# Tuning a nanobody against an IrrE N-terminal-like domain

The target is an IrrE N-terminal-like domain-containing protein. The site spans its N-terminus, a helix, and a neighbouring strand that runs into a loop. No assay stands behind this account: the structures and every change in binding are computed.

Target sequence: MNEYLKAVLNWGFEQGVGYQLCYRLSPVTPSGSNPKSKTVVINMNWHDPAQLPYQAAHEIGHVLNQDSGSLYMFTPSKVRYEGEANKRAIDILVPIYFEDVYPEDANIQEFLDSFHIPEKMRDWATDSIRKYYA

Starting nanobody: QVQLVESGGGLVQVGGSLRLSCVVSGSVSDNSAIGWYRQAPGKRREMVADIFDDGFTLYAGSVKGRFTISRDNAKKTSYLQMNNVKPEDTGVYYCRLNFDSSYWGQGTQVTVSS

Structure prediction before any mutation:
């Protein structure tokens, strides 16, 4: 199991977020979550293994944000819930990734590339990294 | 065909110790995690500790430093050593096997008394 994935699952476990590892799902089935049961489901057969720590952190984000609740019913687009989960995922990953990295060596592009994080999240990631070293 | 049997529950005084065991029977592949959850009356079932087949452990923040999880792969057994127990540790403790699906035991009652 990827060391970063272990760190993310450990972080979630300490927050009361459970996990289920699945090895027999389709390689194109994304990981998921159930905020009501506070559980994430990680597709260990995902076609892009480098992205798994980001997927896990994203799904933990849904659980912590309680995205399966009534706010979804009042918002016409699930894009808002996904955007907030993406931001939370980055905030979880930044301390894990940069733990042993000096500020002068911090590289935003290397961080994004390590987890295949979408380029649209660059500004949030930059801010999260800046706050981590502040 | 997978069965999990918990044992070792009972009455324990505040500050005391108790050791739970979970024996897994049936056909089980490698890459499994064996862990412990608990449920107090009126509360949701919560995670306590988990251990992977390679020895990597997870602990809930509420038990870290007080509980220790271990496993004996030859005996297909997980152990939960509960030290310095508190009233909030009272509940039914369930063993869980995590591999593609979750498999659960029937539970063992732990009651912490003052």
């Amino acid at each position: 199991m990827n060391e970063y994935l272990k760190a993310v699952l450990n972080w979630g476990f300490e927050q009361g977020v459970g996990y289920q590892l699945c090895y027999r799902l389709s390689p194109v089935t994304p990981s998921g979550s159930n905020p009501k049961s506070k559980t994430v489901v990680i597709n260990m057969n995902w076609h892009d293994p480098a992205q798994l720590p980001y997927q896990a952190a994203h799904e933990i984000g849904h659980v912590l944000n309680q995205d399966s609740g009534s706010l979804y019913m009042f918002t016409p687009s699930k894009v808002r819930y996904e955007g907030e989960a993406n931001k939370r995922a980055i905030d979880i990953l930044v301390p894990i990734y940069f733990e042993d990295v000096y500020p002068e060596d911090a590289n935003i592009q290397e961080f994004l590339d390590s987890f295949h994080i979408p380029e649209k999240m660059r500004d949030w990631a930059t801010d999260s990294i800046r706050k981590y070293y502040a | 065909q997978v069965q999990l049997v918990e044992s070792g529950g009972g009455l324990v005084q505040v500050g005391g110790s108790l050791r739970l065991s979970c024996v897994v029977s049936g056909s089980v592949s490698d890459n499994s995690a064996i862990g412990w959850y608990r449920q107090a009356p009126g509360k949701r079932r919560e995670m306590v500790a988990d251990i992977f087949d390679d020895g990597f452990t997870l602990y809930a923040g509420s038990v870290k430093g007080r509980f220790t999880i271990s496993r004996d792969n030859a005996k297909k057994t997980s152990y939960l050593q509960m030290n310095n127990v508190k009233p909030e540790d009272t509940g039914v403790y369930y063993c869980r096997l995590n591999f593609d699906s979750s498999y659960w035991g029937q539970g063992t009652q732990v009651t912490v008394s003052s």

Numbering is sequential along each chain, and all swaps are in the nanobody. Initially, its CDR2 faces target helix residues K6, N10 and F13 plus strand residue Y19, while CDR3 follows the target from Y19 to R24. Each round is compared with the working design, the best so far.

## CDR3 along the target strand

Round 1, R96->G, gives a large predicted loss. The arginine hydrogen-bonds to target Q20 and the backbone of Y19. Glycine has no side chain to do this and may also loosen CDR3, but no reliable pose emerges to confirm either explanation.

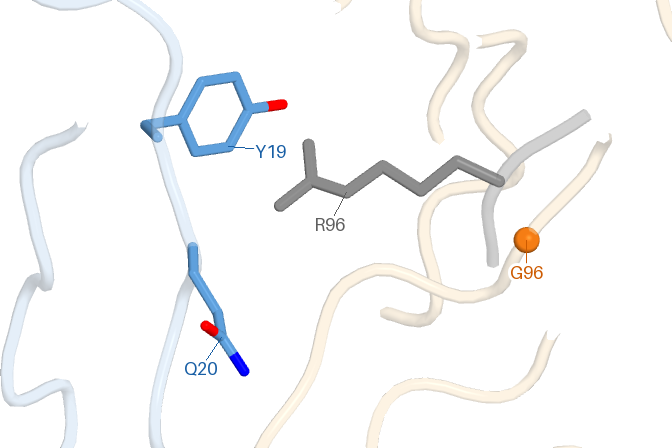
R96->G near target Y19 and Q20, with the old side chain gray, the new one orange and target residues blue. Each close-up shows one of several predicted models, with close polar atoms joined by dashes; only those that persist from model to model count as bonds in the text.

In round 2, N98->R is predicted to weaken binding sharply. N98 rests against target Q20, hydrogen-bonding to it and to the Y19 backbone. Arginine may be too long for this spot, though the variant cannot be placed with confidence.

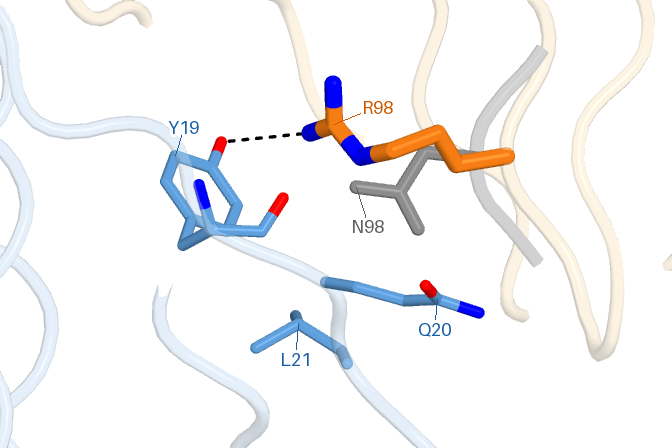
N98->R near target Y19, Q20 and L21.

Round 3 tries N98->L, and predicted affinity decreases greatly, again without a dependable pose. Leucine is near asparagine in size but its side chain cannot hydrogen-bond, suggesting that the position needs polarity as well as fit.

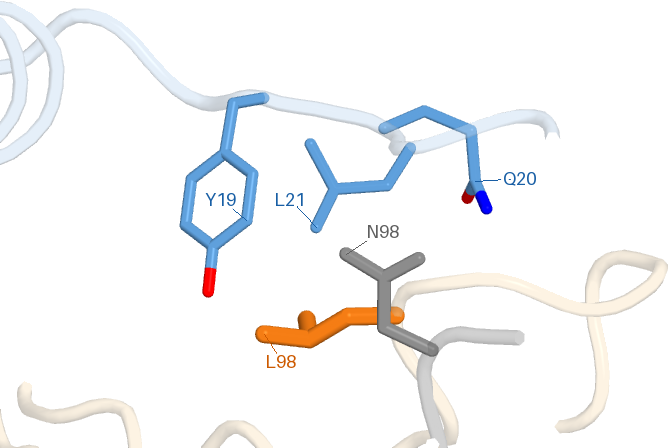
N98->L laid onto the earlier pose, with target Y19, Q20 and L21.

## CDR2 against the target helix

With F56->W in round 4, predicted binding is improved. Phenylalanine touches only target K6, whereas the larger indole also reaches M1, L9 and N10, plausibly burying more helix surface. W56 enters the working design.

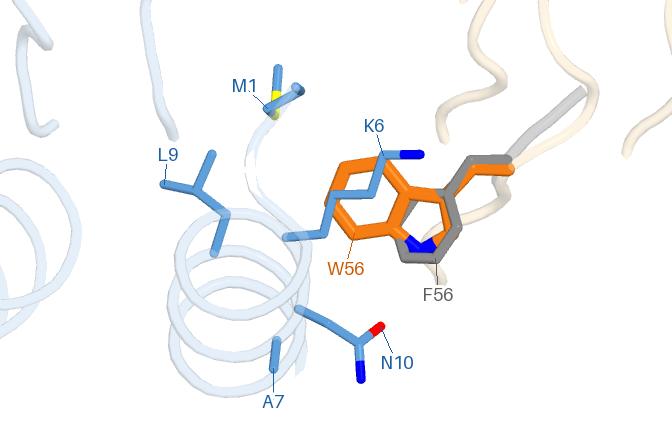
F56->W with target M1, K6, A7, L9 and N10.

Round 5, N31->K/F52->L/L58->M, brings a predicted gain, and all three are kept. K31 in CDR1 retains asparagine's contact with target Y23. L52 still touches target M1, trading Y19 and L21 for K6. Flexible M58 adds target L9 and Y19 to N10 and F13, a sensible match for this largely hydrophobic patch. Binder D100 loses its packing against Y23. This round cannot apportion the credit.

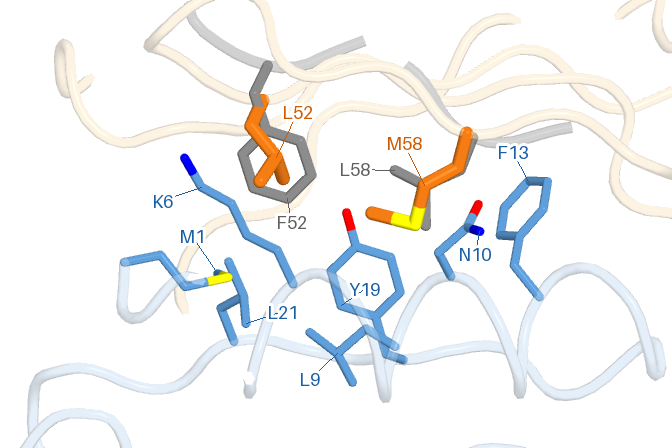
F52->L and L58->M among target M1, K6, L9, N10, F13, Y19 and L21.

## Across the helix, strand and loop

For round 6, D50->E/Y59->S/D100->E, predicted binding is much weaker. E50 keeps aspartate's contacts with target F13 and Y19, and position 59 stays peripheral. E100 gains some contacts but loses the salt bridge to target R24 and the backbone pairing with L21. Binder R96, N98 and S101 also lose hydrogen bonds to target Q20. The longer acid may displace CDR3, although it is not tested alone.

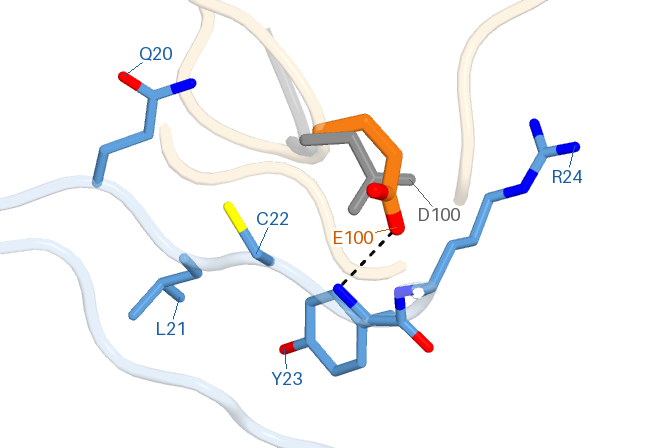
D100->E beside target Q20 through R24.

Predicted affinity increases in round 7 with F99->Y/S102->W, and both carry forward. Y99 lies against target Y23, as phenylalanine did. W102 replaces serine's hydrogen bond to target Q20 with one to the Y19 backbone and covers Y19, Q20 and T39. The D100 backbone gains a bond to Q20, while R96 loses its target hydrogen bonds and N98 its bond to Q20. The indole's coverage is a plausible, but not isolated, cause.

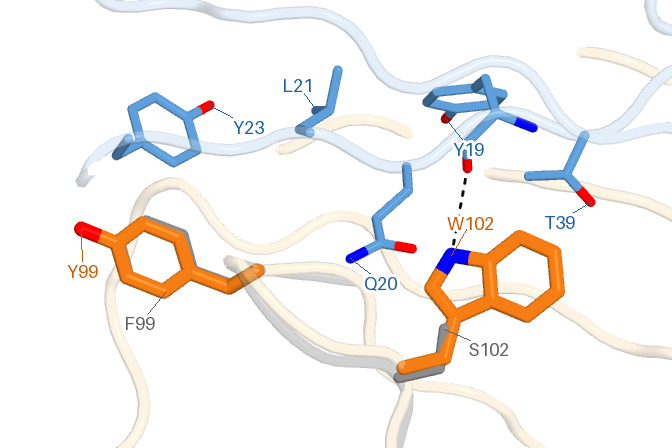
F99->Y and S102->W with target Y19, Q20, L21, Y23 and T39.

Round 8, L52->R, produces a large predicted loss. Leucine nestles against target M1 and K6, but arginine only grazes Y19, L21 and Y23, perhaps repelled by the lysine. Binder W56 gains helix contacts, yet CDR3 loses hydrogen bonds to target L21 and packing against Y23.

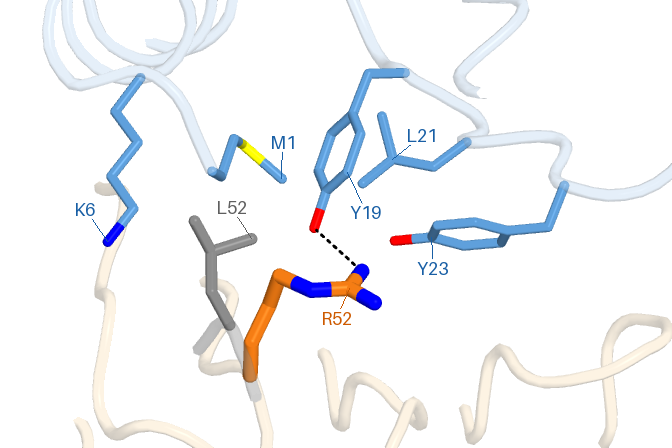
L52->R with target M1, K6, Y19, L21 and Y23.

D54->T, in round 9, is predicted to weaken binding greatly. The aspartate forms a salt bridge with target K6, which neutral threonine cannot replace. That is a likely cause, though no trustworthy pose results.

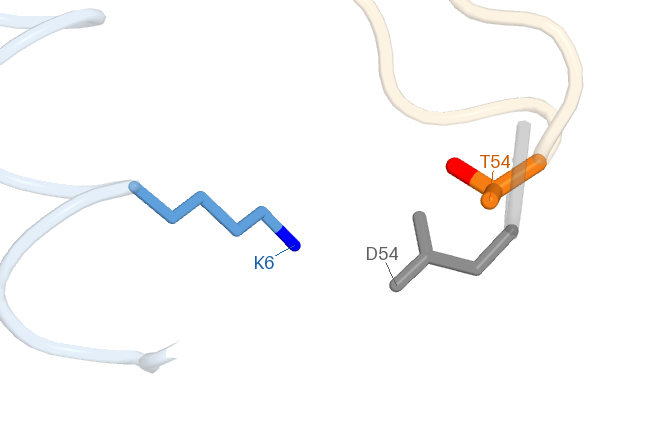
D54->T near target K6.

After Y99->F/D100->H in round 10, predicted binding is greatly reduced. F99 no longer holds target Y23. H100 still touches R24 but lacks aspartate's salt bridge and its hydrogen bonds to the backbone of L21, Y23 and R24, and to Q20. Since F99 reached Y23 in earlier designs, histidine is the stronger suspect.

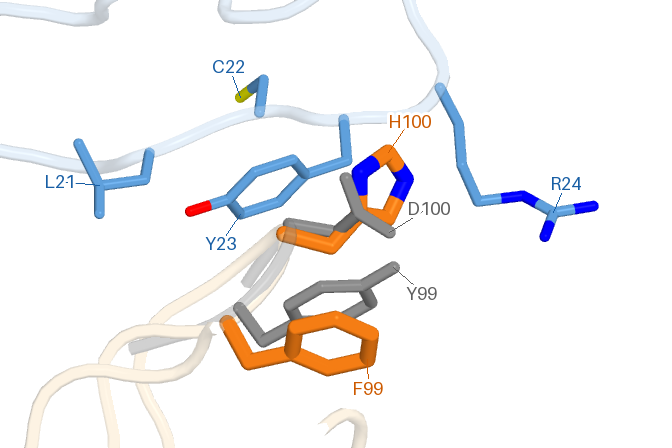
Y99->F and D100->H beside target L21 through R24.

Round 11 tries the reversion L52->F, and predicted affinity decreases steeply. The ring keeps leucine's contacts with target M1 and K6 and adds Y19, so contacts do not explain the loss. In this background, leucine is favored.

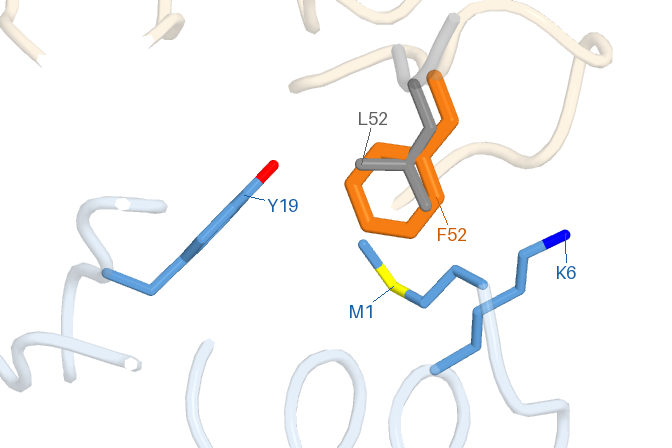
L52->F with target M1, K6 and Y19.

Round 12, N98->S/Y99->L, is a large predicted loss. Serine seems too short for asparagine's hydrogen bonds to the target Y19 and L21 backbone, and leucine loses the ring's contact with Y23. Binder D100 and W102 also lose their hold on L21 and Y19 respectively, suggesting a wider loosening of CDR3.

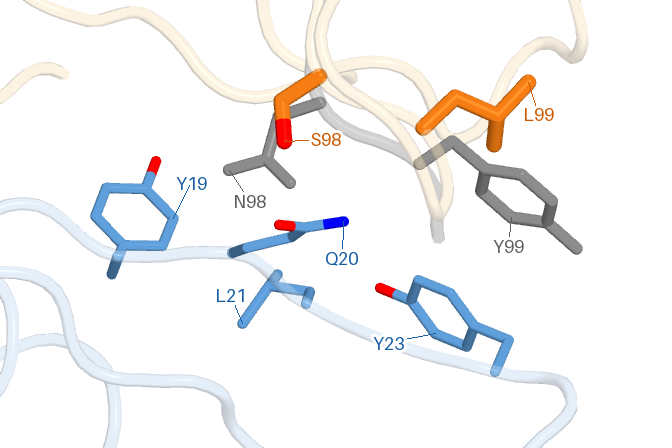
N98->S and Y99->L with target Y19, Q20, L21 and Y23.

With A33->L/D100->K in round 13, predicted binding is far weaker. L33 reaches target L21, which alanine only brushes. K100 puts a positive charge near target R24 and, of aspartate's network, leaves just a backbone hydrogen bond to that residue. The pose shifts: W56 meets target Y19, but K31 leaves Y23 and framework M47 leaves G16 and V17. Charge repulsion or added bulk could be responsible.

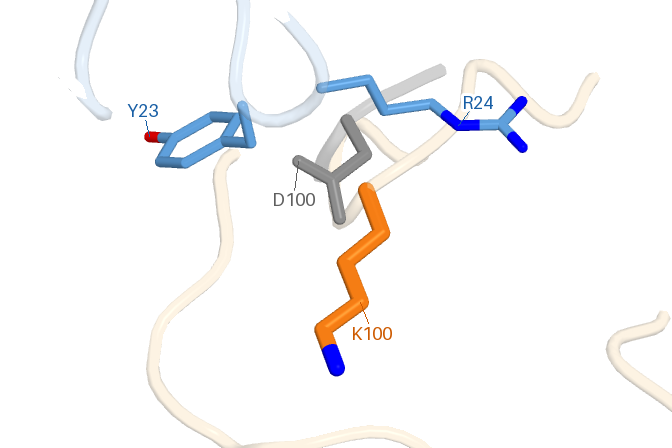
D100->K near target Y23 and R24, with the old binder laid onto the new pose.

Round 14 combines Y99->I/D100->A, and predicted binding is strongly reduced. Isoleucine abandons target Y23, while alanine keeps only the backbone bond to Q20. W102 also loses target Y19 and T39. New contacts from binder G61 and K64 to target E14 apparently cannot make up for a looser CDR3.

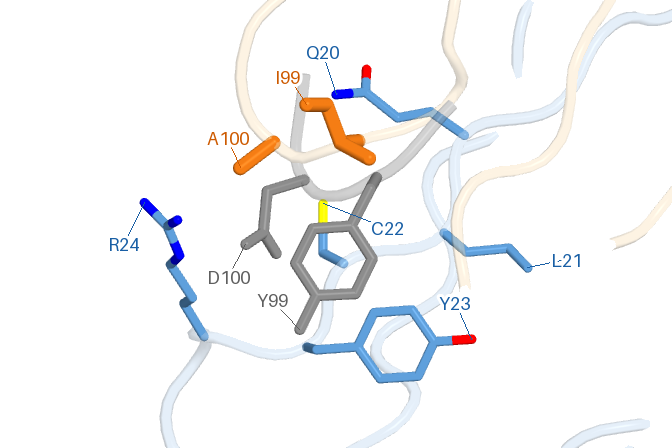
Y99->I and D100->A beside target Q20 through R24.

## Around CDR2

In round 15, Y59->H leaves predicted binding essentially unchanged, and Y59 stays. Both rings merely skim target F13 and E14, consistent with a position at the rim.

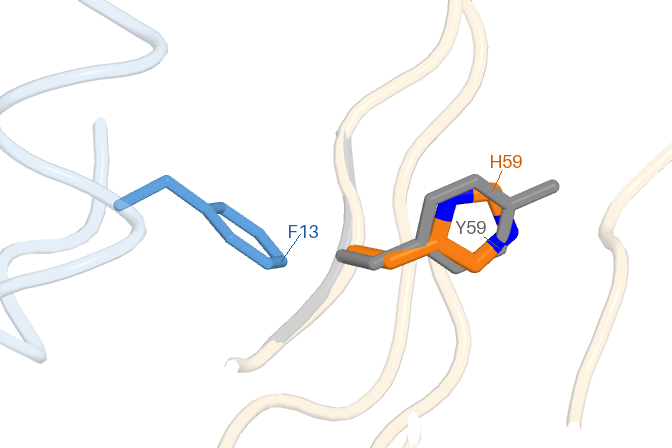
Y59->H near target F13.

Round 16, D50->W/D54->E, is predicted to weaken binding severely, and no convincing pose is found. D50 sits against target F13 and hydrogen-bonds to Y19, where tryptophan may not fit. E54 keeps the charge that pairs with target K6 but lengthens its reach. Either could be at fault.

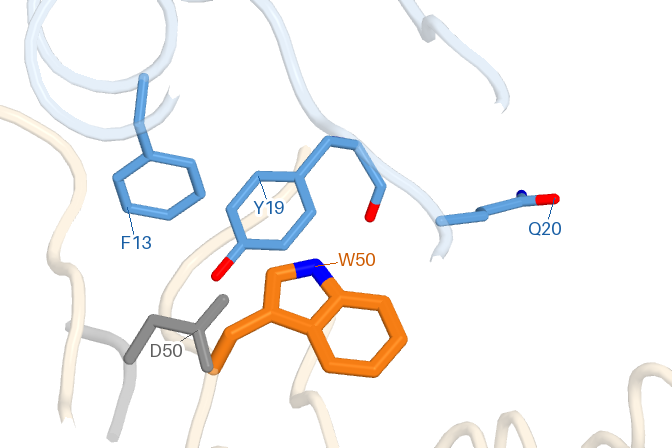
D50->W with target F13, Y19 and Q20.

Round 17 is the reversion W56->F, and predicted binding is stronger, so it is kept. By this stage tryptophan touches only target K6, while phenylalanine meets both K6 and N10. Since round 4 favored tryptophan, the preferred ring probably depends on its neighbours, including positions 52 and 58, which have changed in between.

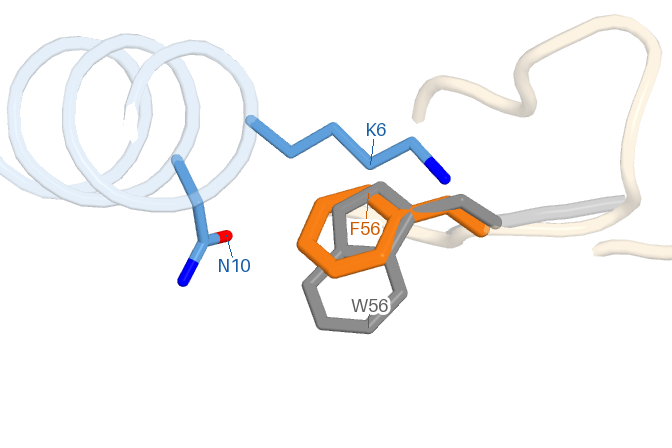
W56->F against target K6 and N10.

## What this target wants

The round 17 design is the best overall, with a confidently modelled interface and a large predicted gain over the start. It carries N31->K/F52->L/L58->M/F99->Y/S102->W.

Final nanobody: QVQLVESGGGLVQVGGSLRLSCVVSGSVSDKSAIGWYRQAPGKRREMVADILDDGFTMYAGSVKGRFTISRDNAKKTSYLQMNNVKPEDTGVYYCRLNYDSWYWGQGTQVTVSS

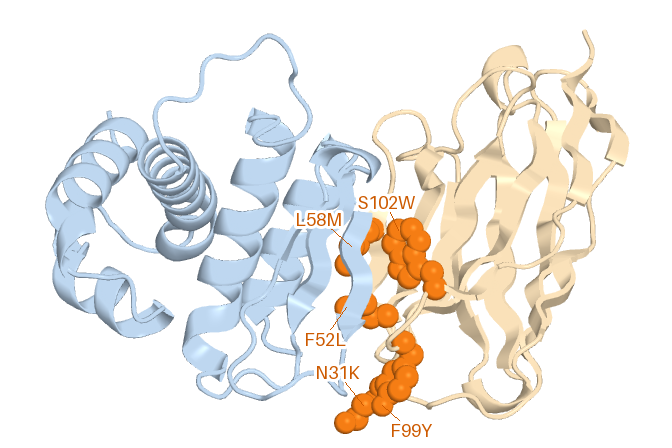
The final complex, with the target pale blue, the binder pale orange and side chains that differ from the start as orange spheres.

On the helix side, the predictions favor hydrophobic side chains that fit together: binder L52 and F56 around target K6, M58 over L9, F13 and Y19, and M47 beside F13. Binder D54 and K64 complement the charges of target K6 and E14, and compact D50 hydrogen-bonds to Y19.

Along the strand and loop, they favor short polar residues, N98 and D100, that bond to the target backbone. Aromatics flank them, with Y99 against target Y23 and W102 over Y19, Q20 and T39. Position 59 tolerates histidine.

The predictions argue against arginine at 52, or phenylalanine there in the later background, as well as threonine at 54 and glycine at 96. They also disfavor replacing N98 or D100, or losing the ring at 99, although the evidence at 99 and 100 comes only from combined swaps.